Mutations of a nanobody modelled against an acyl-CoA thioesterase

The target was the acyl-CoA thioesterase of Xanthobacter tagetidis: MERAQDSAGAPEPGAPVSLDIKVRFSDLDASGHLNNANIVKYIEEARILYYKTVTGMAIPRDLDHWVLAEILVSYRAVGRFDDDIRITIKVPWIKRSSAGWAFTLTRLADGALIAEGSGVHVHVDQATGRGSAIPDRWRQAILDHEGIATGAPAG

The starting nanobody, numbered sequentially along its chain, was: QVQLQESGGGLVQAGGSLRLSCAASGRTFNIFFMGWYRQAPGKERELVATIDSGGYAFYADSVRGRFTIARDNAKNTVYLQMNSLNPEDTAVYYCNARAFDFEEGGFLDYWGQGTQVTVSS

The two are predicted to dock like this:
Amino acid sequence: MERAQDSAGAPEPGAPVSLDIKVRFSDLDASGHLNNANIVKYIEEARILYYKTVTGMAIPRDLDHWVLAEILVSYRAVGRFDDDIRITIKVPWIKRSSAGWAFTLTRLADGALIAEGSGVHVHVDQATGRGSAIPDRWRQAILDHEGIATGAPAG
Amino acid sequence: QVQLQESGGGLVQAGGSLRLSCAASGRTFNIFFMGWYRQAPGKERELVATIDSGGYAFYADSVRGRFTIARDNAKNTVYLQMNSLNPEDTAVYYCNARAFDFEEGGFLDYWGQGTQVTVSS
Repeated sequence: MERAQDSAGAPEPGAPVSLDIKVRFSDLDASGHLNNANIVKYIEEARILYYKTVTGMAIPRDLDHWVLAEILVSYRAVGRFDDDIRITIKVPWIKRSSAGWAFTLTRLADGALIAEGSGVHVHVDQATGRGSAIPDRWRQAILDHEGIATGAPAG
Repeated sequence: QVQLQESGGGLVQAGGSLRLSCAASGRTFNIFFMGWYRQAPGKERELVATIDSGGYAFYADSVRGRFTIARDNAKNTVYLQMNSLNPEDTAVYYCNARAFDFEEGGFLDYWGQGTQVTVSS
């Protein structure tokens, strides 16, 4: 069943959040390719940039309320020494205590898709370890930036 | 879910110009890339140009310098300006968007219906 999107109700999205990283020699695995584990670290750095620029979170202080619950990375092509990699990250959905992340990594020189995927970040109560409501100011900043109308999937 | 509507195809003489448009609707905030592919008779579909959400464009070697892709974020529309056309550019041109679909839990490619570009000699 298709739902009509009312164009008058959705805010305009903000500029996409991207981070450019040059692959260093120390980022390589034994085969001479960009290490898959370092791709996950690049994604984390892009996520930190998103938090700082979109929500105004104090880094690292506000991060201790967030737990990475899931990450899925599909590796599409190898990265190589001295490649310039652009990581672009978005939040396609947000629920009461969790937010879904999607990301791509591309090589700037030729546009090759190096990796893509998604993950789930959960805002937690440190005393209980259970999910807790994302503070309204951060929630609203994300919704505004992504142009997400309220009333999408319930959390 | 993303829907793509193409326009601007047609018949043009060699050396001429044509501008294709593709408007995206639906969950457009999840689009990471938009672009154009083409398929000539008897050939595989091939990349022509892509543009990411930040405006970085990539071109196939066969079109570099002749074609320009541009994005209007306010309209969720991409354009392909095709200059100095030759008969080898004759193909069905398909708009593409690669977007994260949270209902499917992954990235999907969305395609338009295709628009014919024919370059006469």

All structures were computed, and the effect of each mutation was inferred from the predicted interface, not measured.

The first mutant was F29H+F32W+G54K. In CDR1, F29 had lain against target P92 and I148, its backbone hydrogen-bonded to target K90, while F32 covered strand residues T88, K90, A102, F103 and T104. G54, in CDR2, had grazed target P16. The mutations made predicted binding far worse, and no reliable complex emerged. Tryptophan may have crowded the strands, although the three changes could not be separated. The starting design remained the parent sequence, the basis for further mutants.

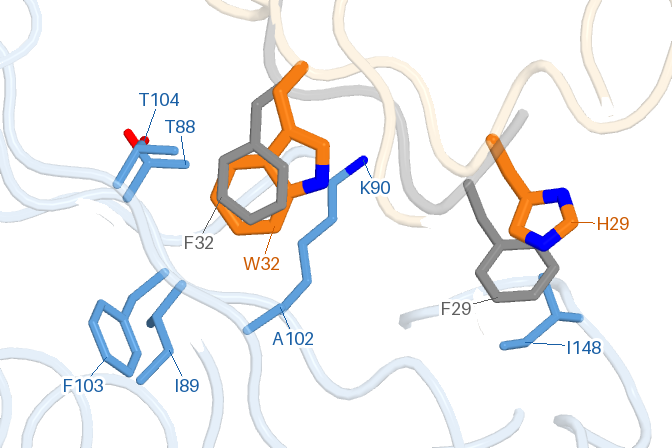
F32W and F29H near target T88, K90, T104 and I148, with old side chains gray, new ones orange and target residues blue. Each close-up shows one of several predicted models, with close polar atoms joined by dashes; the description keeps to bonds found in a majority of the models.

N30D+G54N+R98F altered the glycine again, along with N30, which touched target P92, and CDR3 residue R98, which formed a salt bridge with target E116 close to the like-charged R76. The computed verdict was severe impairment, with no dependable binding mode. Phenylalanine cannot form a salt bridge, and that loss may have outweighed any relief from repulsion.

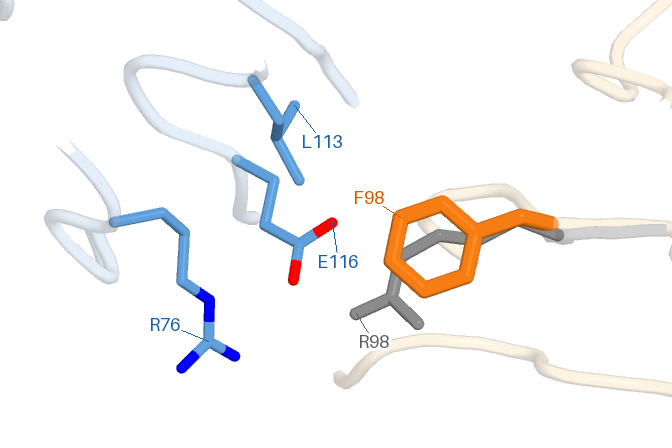
R98F laid onto the parent's pose, beside target R76, L113 and E116.

G105R replaced a CDR3 glycine that had only brushed target S118. Grafting it onto the parent sequence left the predicted grip about the same. The arginine reached target E70 and formed a salt bridge, but such pairs often repay little more than the cost of shedding water and immobilizing a long side chain. The mutation was not kept.

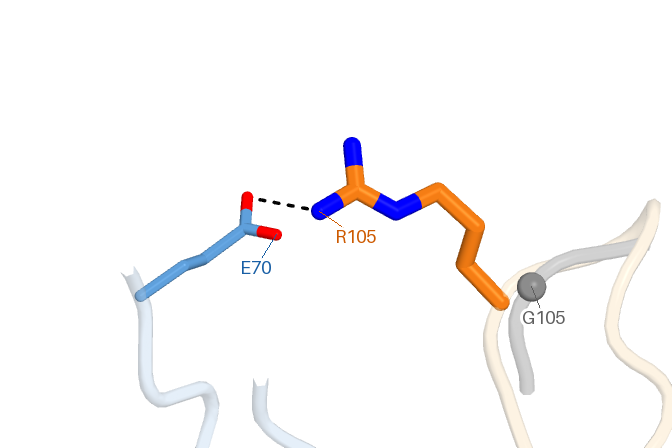
G105R and target E70.

In N30Y+I31Y+F58S, the original residues had respectively touched target P92, made a backbone hydrogen bond to target K90, and rested on the target loop at D110 and G111. Modelled binding suffered greatly, and the nanobody could not be placed with confidence. Adjacent tyrosines may have overfilled the space beside CDR1, or serine may have offered the loop too little surface.

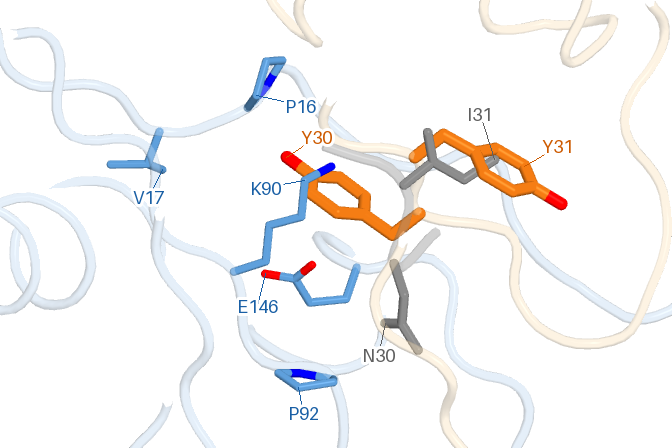
N30Y and I31Y laid onto the parent's pose, near target P16, K90, P92 and E146.

R27Y changed a CDR1 arginine that had no lasting contact with the target. The mutant was predicted to bind no differently and was set aside. Its tyrosine met target P153, but a contact so near the end of the chain, which is probably mobile, may be worth little.

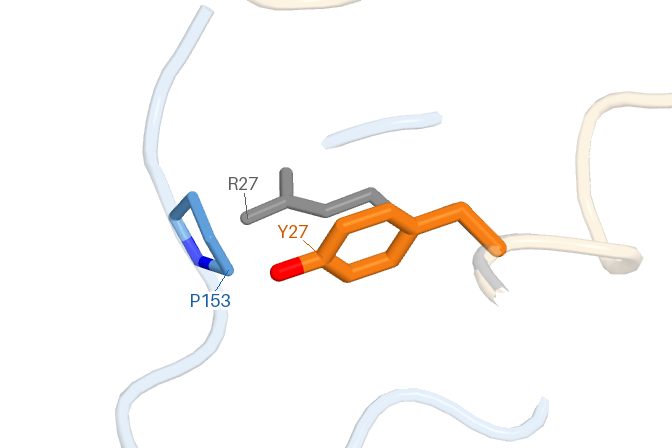
R27Y and target P153.

F29L+F58I+G105R exchanged the rings lying against target P92 and I148 and against target D110 and G111 for aliphatic side chains, and again replaced the glycine near target S118. The computed verdict was improvement, and this mutant became the parent sequence. L29 kept the backbone bond to target K90 but gave up the ring's packing, I58 still met the same loop, and R105 paired with target E70. Since G105R alone had been neutral, the smaller hydrophobic residues probably contributed, separately or in concert with it.

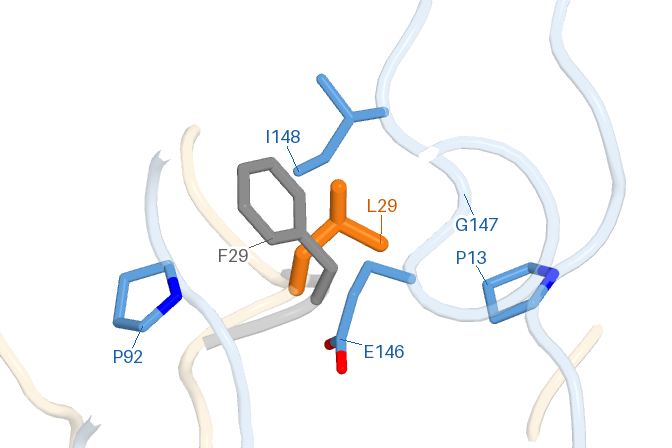
F29L near target P92, E146, G147 and I148.

I31W+F33N+F100Q involved I31, whose backbone bonded to target K90, F33, which lay on target T104 and T106, and CDR3 residue F100, which contacted target P92, A102 and S118. Together the mutations greatly loosened the predicted grip and left the complex poorly defined. Polar amides were probably weak substitutes for rings covering the strands, though the added tryptophan may also have interfered.

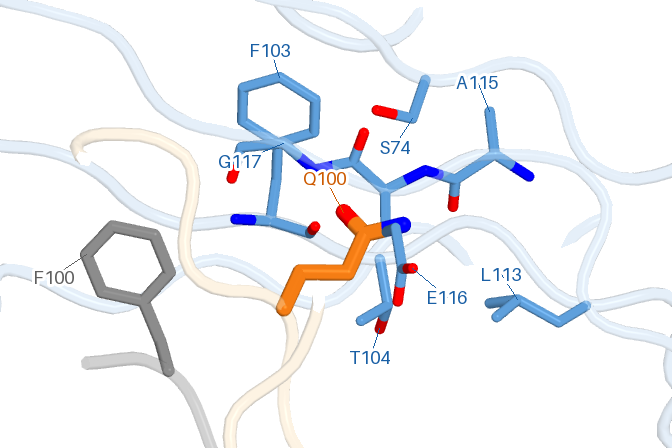
F100Q laid onto the parent's pose, with target F103, T104, E116 and G117.

S53M lengthened a CDR2 serine that touched target P16. Predicted binding improved, and the mutation joined the parent sequence. Methionine retained the proline contact and extended to target K90. Binder N30 also came to rest against that lysine, while the backbone bond from binder I31 disappeared. The flexible, nonpolar side chain probably suited both the proline ring and the hydrocarbon stem of the lysine.

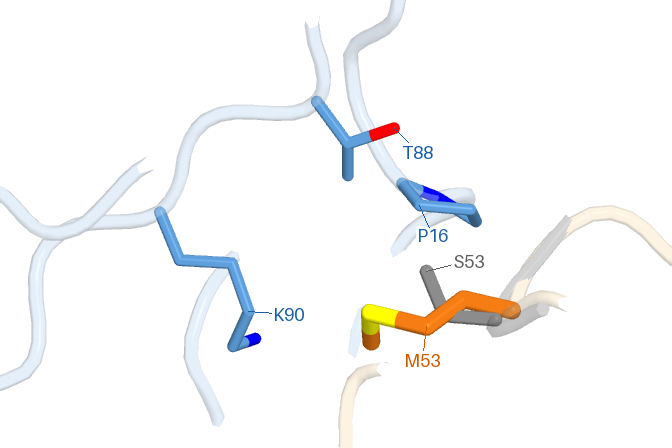
S53M with target P16, T88 and K90.

R27N+L29E+R105Y changed the unengaged R27, the L29 whose backbone bonded to target K90, and R105, which in this parent's model only skimmed target S118. The mutant was expected to bind far worse and had no trustworthy pose. A carboxylate at position 29 may have been unwelcome beside the largely nonpolar patch around target P92, but the other mutations could have shared the blame.

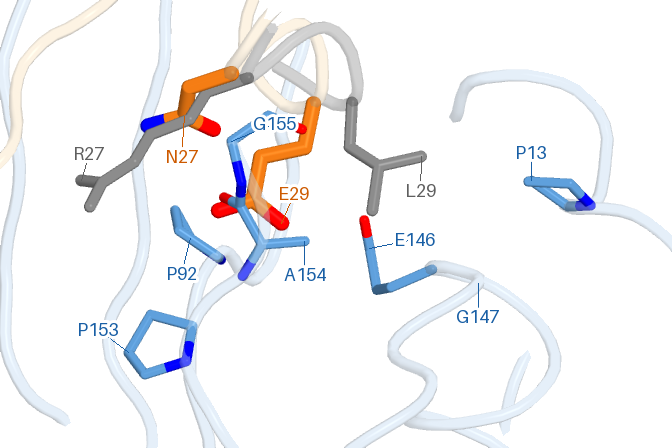
L29E and R27N laid onto the parent's pose, near target P92, E146, G147 and P153.

G26S+R27K+I58S combined changes at two CDR1 positions lacking stable target contacts with replacement of the isoleucine against target D110 and G111. The predicted result was strong impairment, without a settled complex. Serine at 58 had now appeared in two poor mutants, suggesting a need for nonpolar bulk there, although losing G26 might also have strained CDR1.

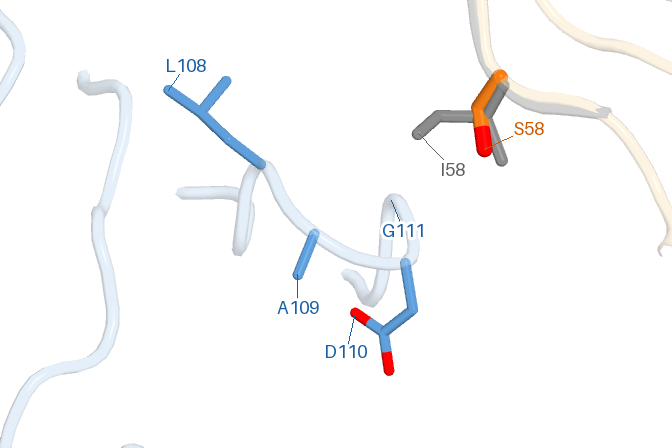
I58S laid onto the parent's pose, beside target L108, A109, D110 and G111.

Before L29V+N30L+Y56R, L29 had made its backbone bond to target K90, and N30 had touched target K90 and P92. Y56, initially associated with target R86, by now lay against target L108 and hydrogen-bonded to its backbone. These substitutions sharply weakened the modelled grip. The nanobody shifted, V29 and R56 held no persistent contacts, L30 met target A69, and binder F102 left target W93. Disturbing CDR1 and CDR2 together probably removed support for the earlier orientation.

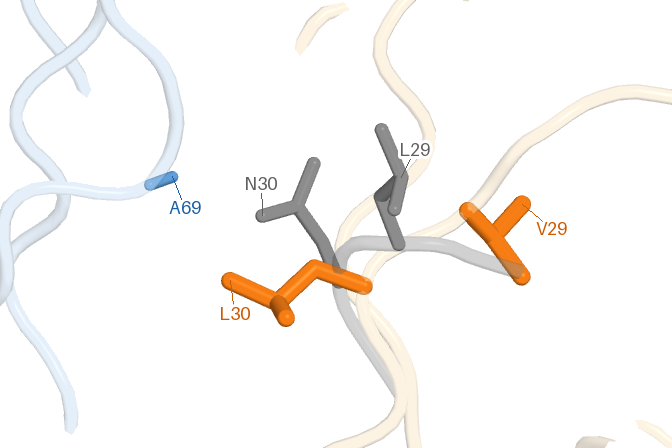
L29V and L30's parent residue in the N30L mutation near target A69, with the old binder laid onto the new pose.

F33Y added only a hydroxyl to the ring resting on target T104 and T106. Predicted binding suffered heavily. The tyrosine kept both contacts and even hydrogen-bonded to T104, but binder N30 and M53 lost their packing against target K90. Accommodating the hydroxyl may have displaced the neighbouring loops, so that the new bond cost more than it provided.

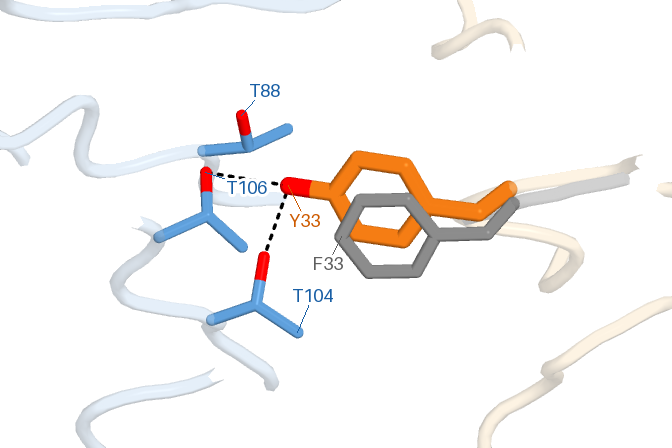
F33Y with target T88, T104 and T106.

N30D+I58N+R105G replaced the binder residues lying against target K90 and P92, against target D110 and G111, and marginally against target S118. They made computed binding much worse, and no credible pose remained. The result fitted a dislike of polar residues at 58, but N30D had also occurred in an earlier poor mutant, so the cause stayed uncertain.

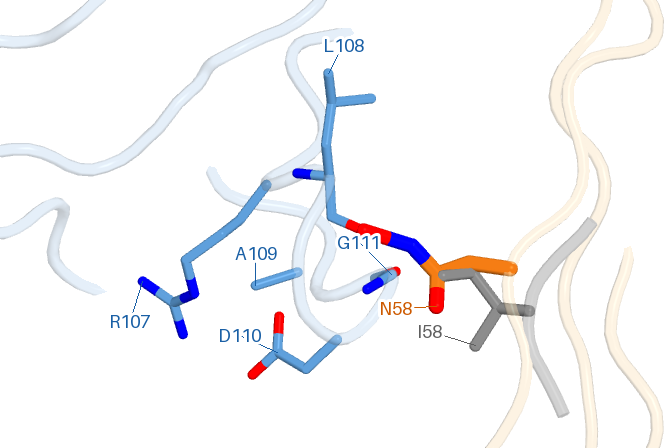
I58N near target L108, A109, D110 and G111.

F107M replaced a CDR3 ring that spanned target F103, T104, E116 and G117. The prediction was a large impairment. Methionine retained only the E116 contact, and binder N30 lost its hold on target K90. New contacts from binder R98 to target L113 and binder F102 to target P92 did not compensate. A flat ring probably covered the strand surface exposed at the glycine better than a narrow, flexible chain could.

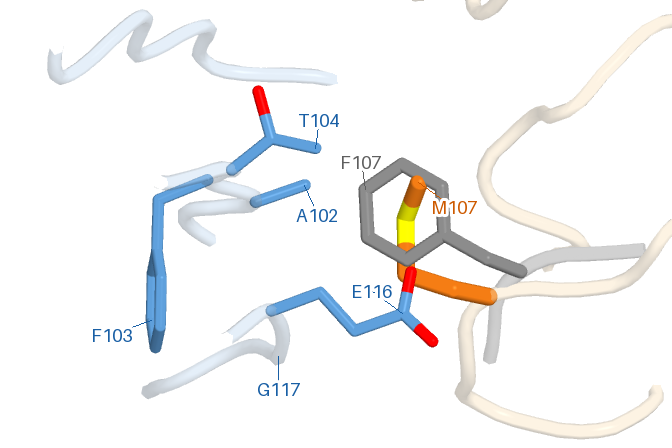
F107M with target A102, F103, T104, E116 and G117.

R27Y+G106K+L108Y changed one binder position in CDR1 and two in CDR3, none in regular contact with the target. Grafting them onto the parent sequence strengthened its predicted grip, and all three were carried forward. The new residues made no persistent contacts either, so the interface did not explain the gain. R27Y alone had been neutral in an earlier background, and an effect on loop conformation remained only a possibility.

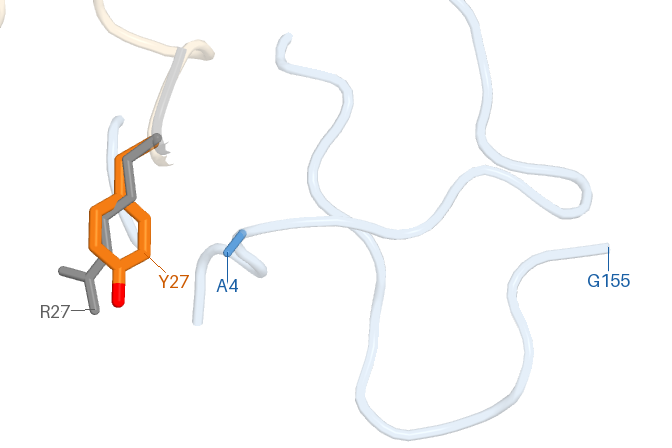
R27Y with target A4 and G155.

F32Y+Y56D+F102H altered the binder ring spread over the strands around target T88 and T104, the tyrosine bound to target L108, and the CDR3 phenylalanine against target W93. Modelled binding deteriorated severely, and the pose became uncertain. Each change added polarity at an aromatic contact, and aspartate may also have been repelled by target D110.

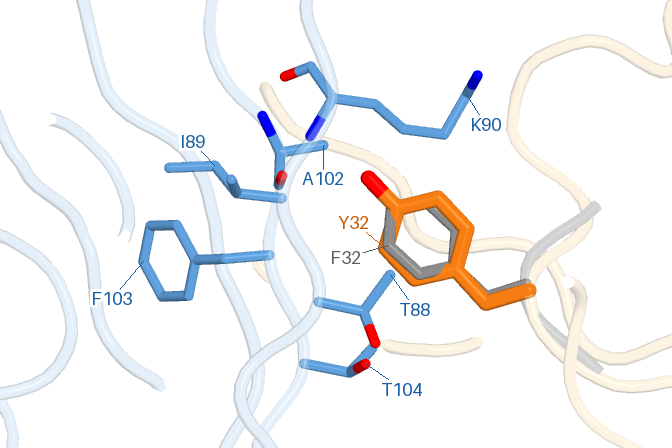
F32Y laid onto the parent's pose, with target T88, K90, A102, F103 and T104.

Y56L+F100G+F102Y again changed the residues touching target L108 and W93, together with the ring against target P92, A102 and S118. This mutant was predicted to bind far worse, with no convincing complex. Glycine probably left a gap and made CDR3 more flexible, while leucine could not supply a side-chain hydrogen bond, but neither effect was tested alone.

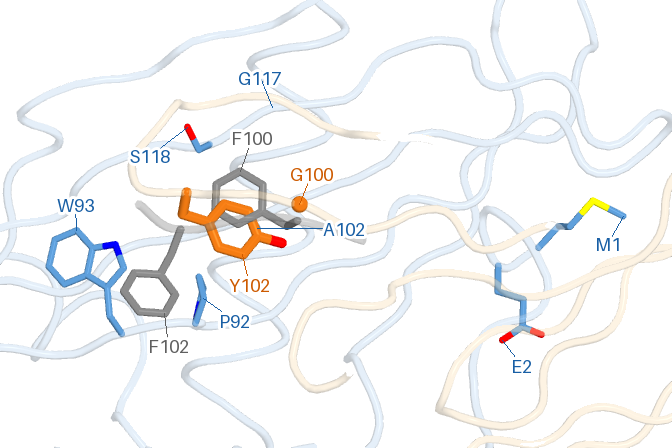
F102Y and F100G near target P92, W93, A102 and S118.

The best design carried R27Y+F29L+S53M+F58I+G105R+G106K+L108Y. It had a confidently modelled interface and was predicted to bind far better than the starting nanobody. Its sequence was: QVQLQESGGGLVQAGGSLRLSCAASGYTLNIFFMGWYRQAPGKERELVATIDMGGYAIYADSVRGRFTIARDNAKNTVYLQMNSLNPEDTAVYYCNARAFDFEERKFYDYWGQGTQVTVSS

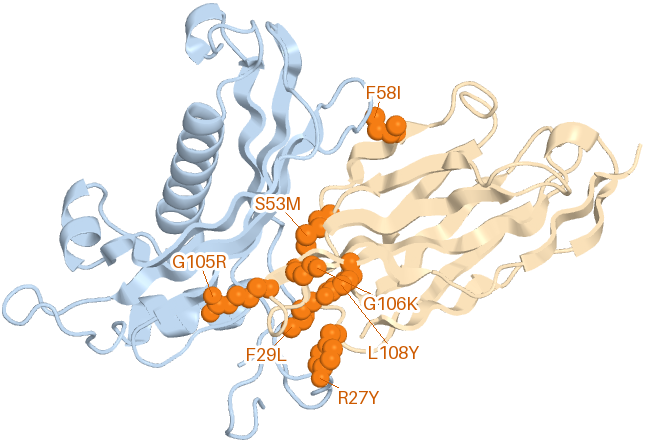
The final complex, with the target pale blue, the binder pale orange and side chains differing from the start as orange spheres.

The predictions favored a binder that covered the target's strands with phenylalanines: F32 over target T88, K90 and A102 to T104, F33 over T104 and T106, F100 against P92, A102 and S118, and F107 over T104, E116 and G117. The evidence was clearest at 33 and 107, where a single seemingly conservative change was very costly. The other rings, including F102 against target W93, were only changed in combination.

Around this core, the models favored methionine at binder position 53, reaching target P16 and K90, and a hydrophobic residue such as isoleucine at 58, against target D110 and G111. The best design also held target K90 through N30 and the backbone of L29, and target L108 through Y56. Its salt bridges joined binder D52, R98 and R105 to target R86, E116 and E70 respectively, although D52 was never varied and the last pair brought no gain alone.

The predictions argued against shrinking the central rings or making them more polar and, less firmly, against small polar residues at 58 or changes that disturbed the packing around target K90. An added hydrogen bond or salt bridge was not in itself enough to improve predicted binding.